The starting design is a nanobody that sits against the N-terminal domain of an ATP synthase F1 delta/epsilon subunit from an unclassified Candidatus Saccharibacteria organism.

Target sequence: MRVKIYAPFSIYFDGPADSVSATNDTGPFDILPRHKNFISLLKPGKVTVRRAGQKDFSMHVNQAVMHVKSDRVTVFLDV

Starting nanobody: QVQLQESGGGLVQAGGSLRLSCAASGNISGIELMGWYRQAPGKEREFVAAIFDDGSTVYADSVKGRFTISRDNAKNTVYLQMNSLKPEDTAVYYCASNLRVYWGQGTQVTVSS

A model of the two together, with the target as the first chain:
């Protein structure tokens, strides 16, 4: 699974990952490899990217859009 | 550069419908998503809806079930169908590309009771 987190002029994460955790209007959720197609507006909160054998990457987001397709997760910040 | 031109705004009674259009021109090859924002007087600009190049869509909670975003790739045009309009939907509606990188000039929507 590949994850990219970015704003119009900044890339905050771009690389392979084992999971992504975030929060939407239904509550906290996780994206695992080969997740079905999914798009969601994220609530303010923490986005966490996990990689086996590596320290977690985390950042706070305000309103963002998550797009999941073809084993790729894109988080568009500053919506 | 990308140019965005909104149209379709106007005055409508509550419960009515409008369809907004946003035509994109210029160097559009790098646009992954198009969206709509709105700004009511005295308020911050807020997200309304977005559509990705694969056709997937996302909506703000305040407009879910009432608004539909769509696109016509042949015309490089994005539409916002607004149904069941409320006075609270009164705002200037802006088209934006790639999450606020490029903006249109805005189109006024006024919903009267």
């Amino acid at each position: 699974m590949r994850v990219k987190i970015y704003a119009p002029f900044s890339i905050y994460f771009d690389g392979p990952a084992d999971s992504v955790s975030a929060t939407n209007d239904t509550g906290p959720f996780d994206i695992l490899p080969r997740h079905k197609n999914f798009i969601s507006l994220l609530k303010p909160g923490k986005v966490t990217v996990r990689r086996a054998g590596q320290k977690d990457f985390s950042m706070h987001v305000n309103q963002a859009v998550m797009h999941v397709k073809s084993d790729r997760v894109t988080v568009f910040l500053d919506v | 550069q990308v140019q965005l031109q909104e149209s379709g705004g106007g005055l409508v009674q509550a419960g009515g419908s409008l369809r907004l259009s946003c035509a994109a021109s210029g160097n559009i090859s790098g646009i992954e998503l198009m969206g709509w924002y709105r700004q009511a007087p005295g308020k911050e600009r807020e997200f309304v809806a977005a559509i990705f190049d694969d056709g997937s869509t996302v909506y703000a909670d305040s407009v879910k079930g009432r608004f539909t975003i769509s696109r016509d790739n042949a015309k490089n045009t994005v539409y916002l169908q607004m149904n069941s309009l409320k006075p609270e939907d009164t705002a200037v509606y802006y088209c934006a590309s790639n999450l606020r990188v490029y903006w249109g000039q805005g189109t006024q929507v006024t919903v009267s009771s």

Every structure here is a model, and every effect on binding is computed from those models rather than measured. Residues are numbered sequentially along each chain, without an antibody numbering scheme.

The nanobody's CDR2 lies across the target's strands. F52 rests against target I39, V65, H67 and F76, while V58 covers I39, S40, L41 and V65. Beside them, S56 and D54 hydrogen-bond to target H67, and D54 forms a salt bridge with K69. In CDR1, E32 hydrogen-bonds to target Y6 and L33 meets F76. CDR3 reaches target F76 and the loop residues P8, F9, D78 and V79. From the framework, Y37 and F47 touch target V79, and both D61 and K64 lie near target D25.

Each step tests a mutation against the reference, meaning the best design so far.

## Step 1: V58L

V58L is expected to weaken binding. The CDR2 valine nestles against target I39, S40, L41 and V65, whereas the leucine variant cannot be placed reliably on the target. Leucine is also hydrophobic, but it is longer and branches farther from the backbone, so shape is the likely problem. The starting design remains the reference.

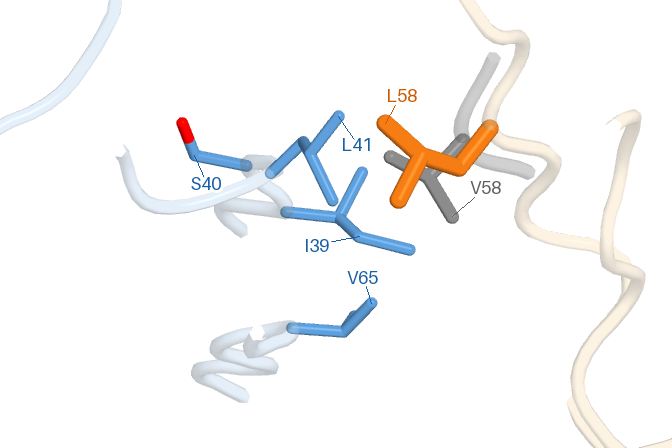
V58L beside target I39, S40, L41 and V65, with the old side chain in gray, the new one in orange and target residues in blue. Each close-up shows one of several predicted models, with close polar atoms joined by dashes; the text goes by what most predictions agree on, which may be fewer bonds.

## Step 2: L33V

Predicted binding to the target under L33V is impaired. L33, in CDR1, leans on the ring of target F76, and with valine the model finds no dependable binding arrangement. The shorter side chain may fail to reach that ring. L33 stays.

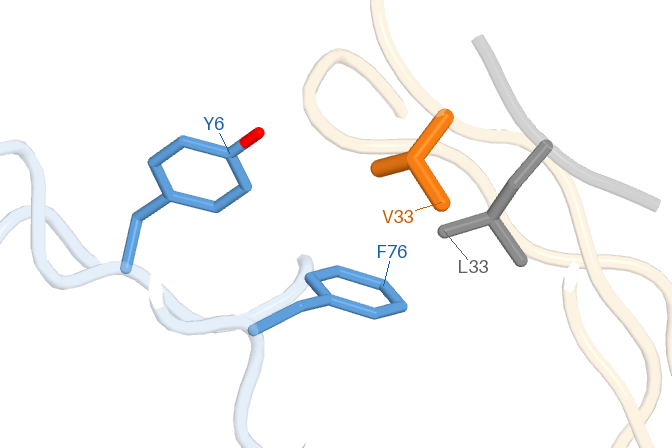
L33V with target Y6 and F76.

## Step 3: N98G

With N98G, computed binding comes out about equal to that of the reference. This CDR3 asparagine only grazes target P8, and glycine makes no lasting contact, although the neighboring L99 now meets target Y6. The asparagine side chain seems to contribute little. A tie does not replace the reference, so N98 is retained.

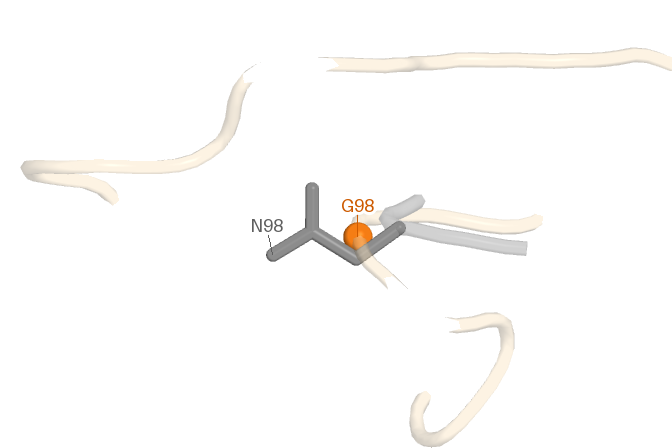
N98G, with no target residue near enough to be drawn.

## Step 4: L99M

Modelled engagement of the target by the L99M variant persists essentially unchanged. In CDR3, leucine contacts target F76 and V79. Methionine keeps F76 and exchanges V79 for P8 and L77. This nonpolar surface appears to accept either side chain, with the new contacts offsetting the lost one. The mutation is not carried forward.

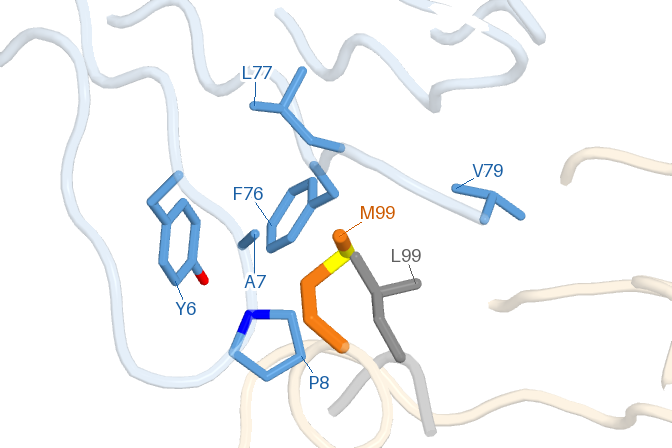
L99M among target Y6, A7, P8, F76, L77 and V79.

## Step 5: F52E

It would seem that F52E leaves predicted affinity for the target lower. The CDR2 phenylalanine lies against target I39, V65, H67 and F76, while the glutamate variant has no trustworthy modelled position. A carboxylate is costly to strip of water, which probably makes it a poor partner for this largely hydrophobic patch. The reference is unchanged.

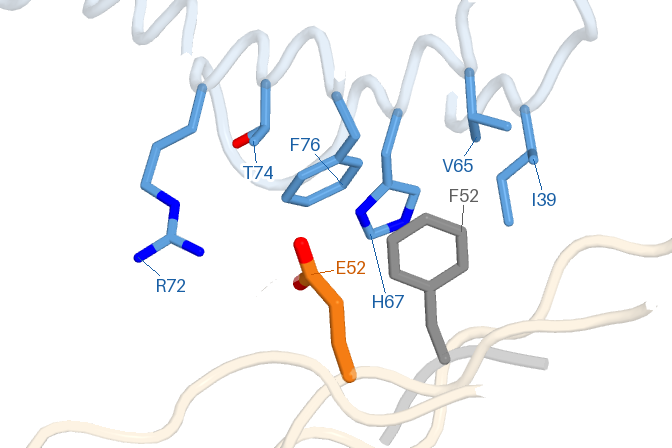
F52E with target I39, V65, H67, R72, T74 and F76.

## Step 6: S56T

S56T is expected to reduce binding. Serine, in CDR2, touches target I39 and hydrogen-bonds to H67, but with threonine the complex cannot be modelled with confidence. Since threonine retains a hydroxyl, its extra methyl group is the natural suspect, perhaps crowding a tight spot. S56 is kept.

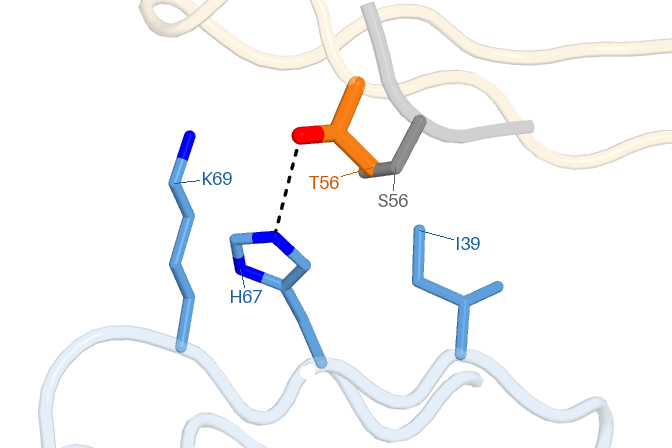
S56T near target I39, H67 and K69.

## Step 7: T57A

Under T57A, predicted binding to the target is improved. Threonine and alanine alike only brush target I39 from this CDR2 position. Elsewhere, binder L99 gains contact with target P8, and binder V58 loses contact with L41. These changes do not clearly explain the gain, though a smaller residue may let the loop settle differently. The T57A variant becomes the reference.

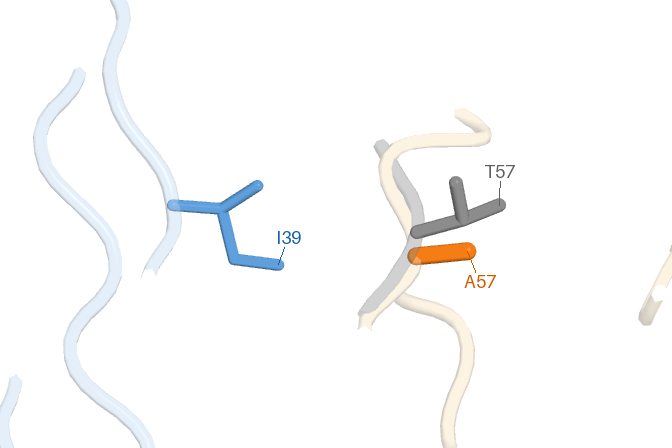
T57A next to target I39.

## Step 8: V101L

With V101L, modelled binding comes out about level with the reference. In the reference, this CDR3 valine contacts target P8, and leucine contacts F9 instead. Swapping one nonpolar partner for another plausibly amounts to an even trade. The reference still carries only T57A.

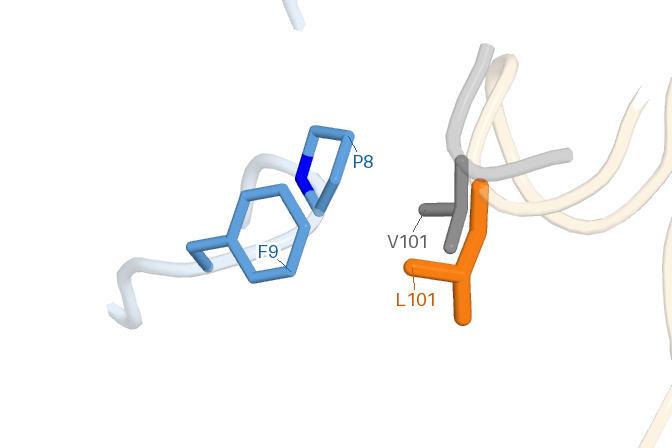
V101L beside target P8 and F9.

## Step 9: S56A

Predicted engagement of the target by the S56A variant holds steady. Alanine keeps serine's contact with target I39 but cannot hydrogen-bond to H67, so that bond appears dispensable. Set beside the threonine result, this suggests that small size matters more here than a hydroxyl. Serine remains in the reference.

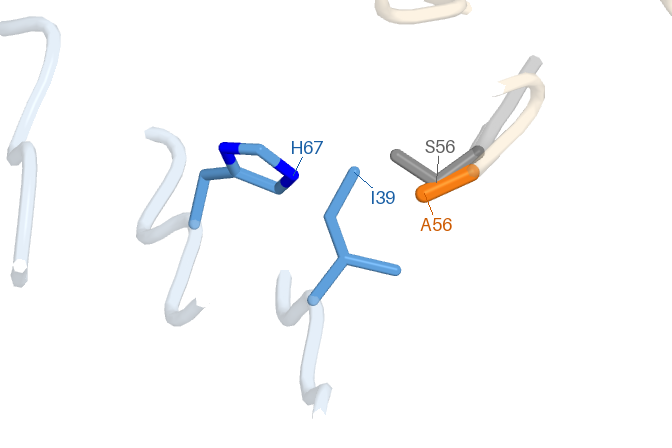
S56A with target I39 and H67.

## Step 10: F52I

It would seem that F52I raises computed affinity for the target. Isoleucine keeps the contacts with target I39, H67 and F76 and gives up V65, while binder E32 now lies against F76. Binder D61 loses a salt bridge that it makes with target K43 in the reference, and R100 no longer rests against target D78.

Unlike glutamate, isoleucine preserves the hydrophobic character of position 52, and its smaller bulk may allow a closer fit around F76. The reference is now T57A+F52I.

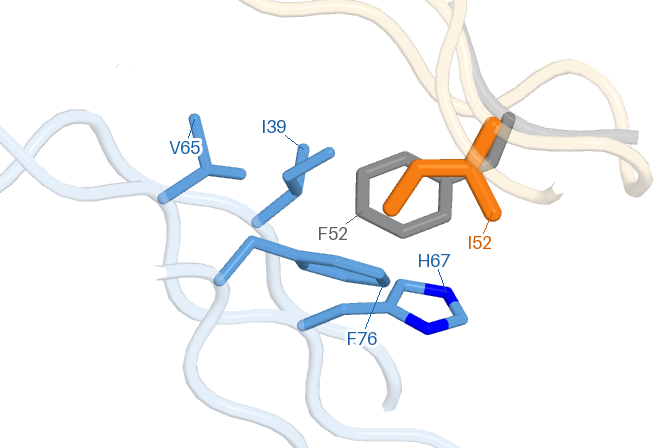
F52I against target I39, V65, H67 and F76.

## Step 11: D54T

D54T is expected to weaken binding greatly. The CDR2 aspartate hydrogen-bonds to target H67 and forms a salt bridge with K69, whereas threonine holds no stable contact with the target. A neutral hydroxyl cannot stand in for a carboxylate opposite lysine, and the loss of these polar interactions probably accounts for the large drop. D54 stays.

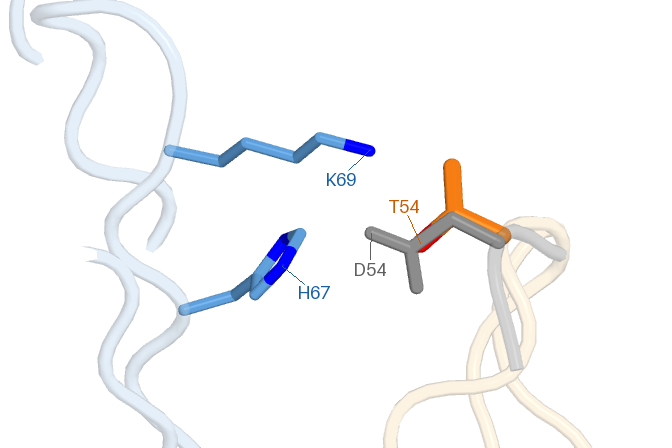
D54T with target H67 and K69.

## Step 12: R100K

Modelled binding to the target under R100K is preserved. Like arginine, lysine at this CDR3 position hydrogen-bonds to the backbone of target D78 and lies along V79. Binder F47 also picks up a contact with target Q63. Either long, positively charged side chain seems able to fill the role, and R100 is retained.

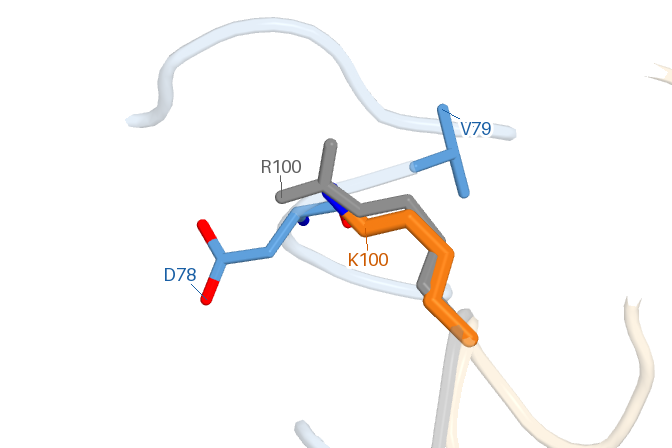
R100K beside target D78 and V79.

## Step 13: V101L

With V101L, now made in the T57A+F52I background, predicted binding comes out stronger than for the reference. Valine and leucine each touch both target P8 and F9 here, so the contacts alone do not explain the difference. Leucine may simply cover them more fully.

In step 8, before F52I, the same mutation was neutral and traded P8 for F9. Its value therefore appears to depend on the rest of the interface. The reference becomes T57A+F52I+V101L.

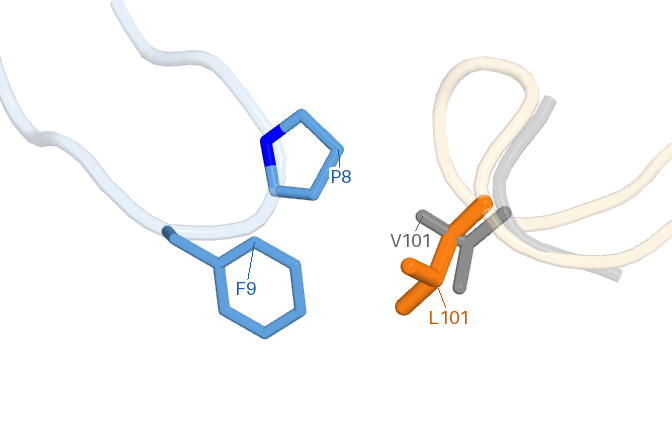
V101L in the T57A+F52I background, with target P8 and F9.

## Step 14: A57M

Computed engagement of the target by the A57M variant wanes. Methionine, like alanine, only skims target I39, so its added length brings no new contact. Meanwhile, binder R100 loses touch with target V79. Alanine has outperformed both threonine and methionine, suggesting that this part of CDR2 prefers little bulk. A57 is kept.

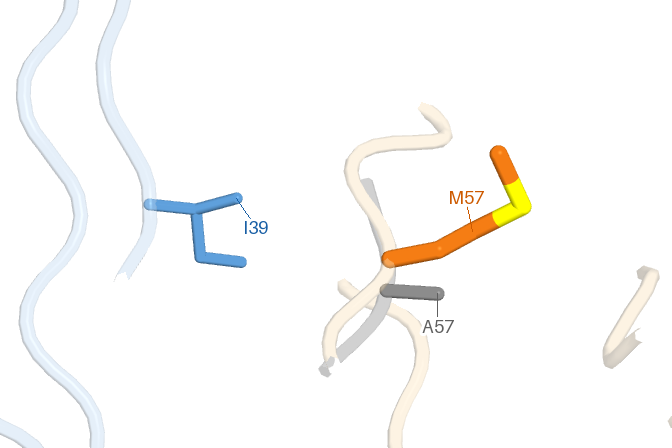
A57M next to target I39.

## Step 15: Y59H

It would seem that Y59H leaves predicted affinity where it was. Both tyrosine and histidine make only glancing contact with target L41 from the end of CDR2. The position is probably too peripheral for this exchange of rings to matter, and Y59 stays.

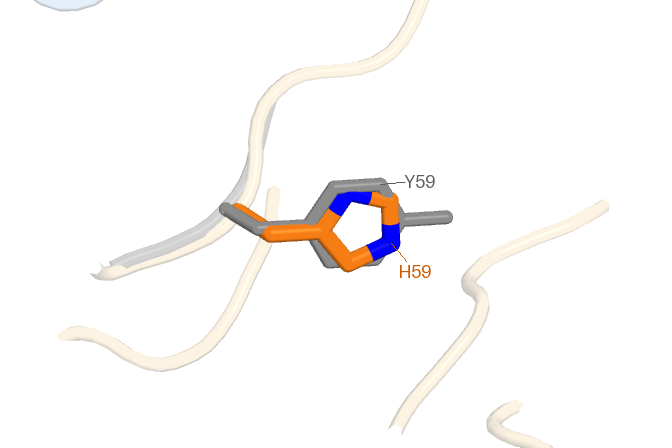
Y59H, with no target residue within drawing range.

## Step 16: S56Q

S56Q is expected to make binding weaker. In the current reference, serine rests against target I39. Glutamine gives up that contact and hydrogen-bonds to the backbone of target N37 instead. The new bond apparently does not compensate for accommodating a longer side chain, in keeping with the size preference inferred from threonine and alanine. The reference stands.

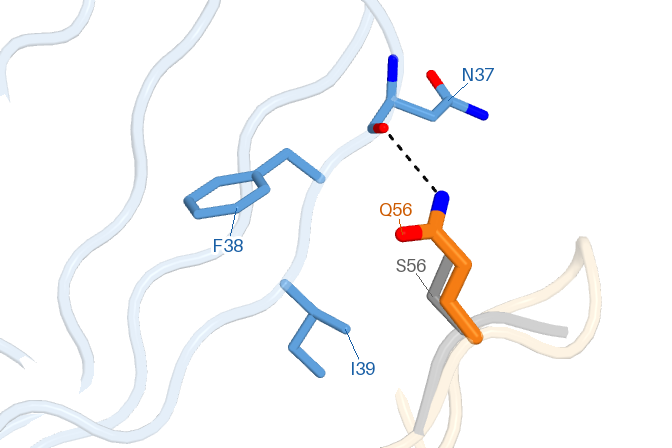
S56Q near target N37, F38 and I39, with the old binder superimposed on the new pose.

## Step 17: V58S

Predicted binding to the target under V58S is severely impaired. Valine contacts target I39, S40 and V65. Serine keeps only I39 of these and adds a hydrogen bond to the backbone of L41, which seems a poor substitute for the lost nonpolar surface. As leucine also fared worse, the site appears to need both valine's hydrophobicity and its compact shape. V58 is retained.

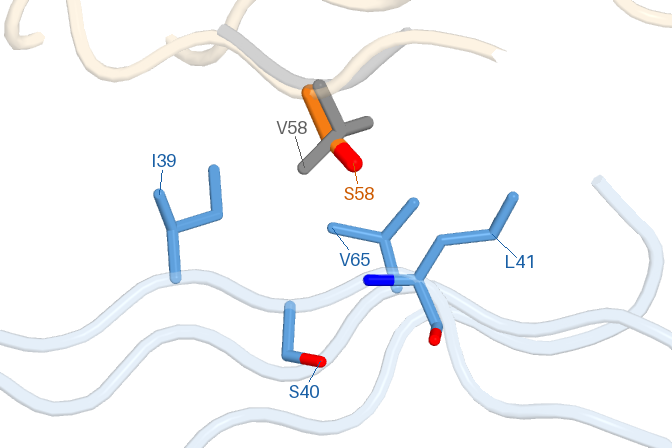
V58S with target I39, S40, L41 and V65.

## The resulting design

The best design overall is T57A+F52I+V101L. It is predicted to bind far better than the starting nanobody, although its modelled interface carries only moderate confidence.

Final nanobody: QVQLQESGGGLVQAGGSLRLSCAASGNISGIELMGWYRQAPGKEREFVAAIIDDGSAVYADSVKGRFTISRDNAKNTVYLQMNSLKPEDTAVYYCASNLRLYWGQGTQVTVSS

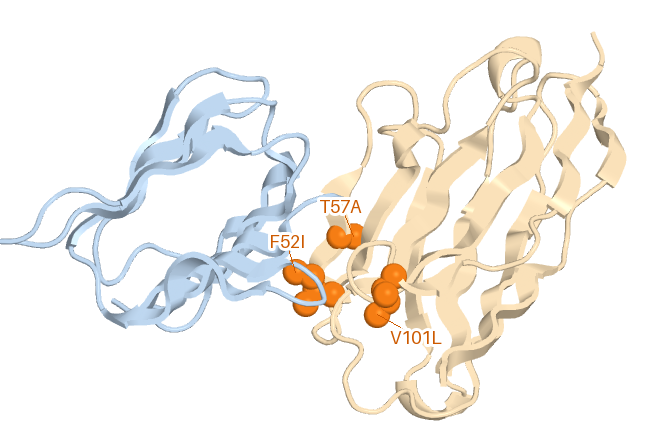
The whole final complex, with the target in pale blue, the binder in pale orange and the side chains that differ from the start as orange spheres.

## What this target wants

The predictions favor a closely fitted hydrophobic center. On the binder, that means isoleucine at 52 against target I39, H67 and F76, valine at 58 against I39, S40 and V65, and leucine at 33 reaching F76. Next to this center they favor aspartate at 54, paired with target H67 and K69, and small residues nearby: serine or alanine at 56 and alanine at 57.

CDR3 looks more permissive. Leucine or methionine at 99 suits the surface around target F76, and arginine or lysine serves at 100 beside V79. Leucine at 101 is favored over P8 and F9 once I52 is present. The peripheral positions 59 and 98 tolerate the substitutions tried.

The models argue against a negative charge at 52, loss of the carboxylate at 54, a shorter side chain at 33, added bulk at 56 or 57, and a longer or polar residue at 58. They also caution against giving up a snug nonpolar contact for a new hydrogen bond, a trade that lowers predicted binding at both 56 and 58.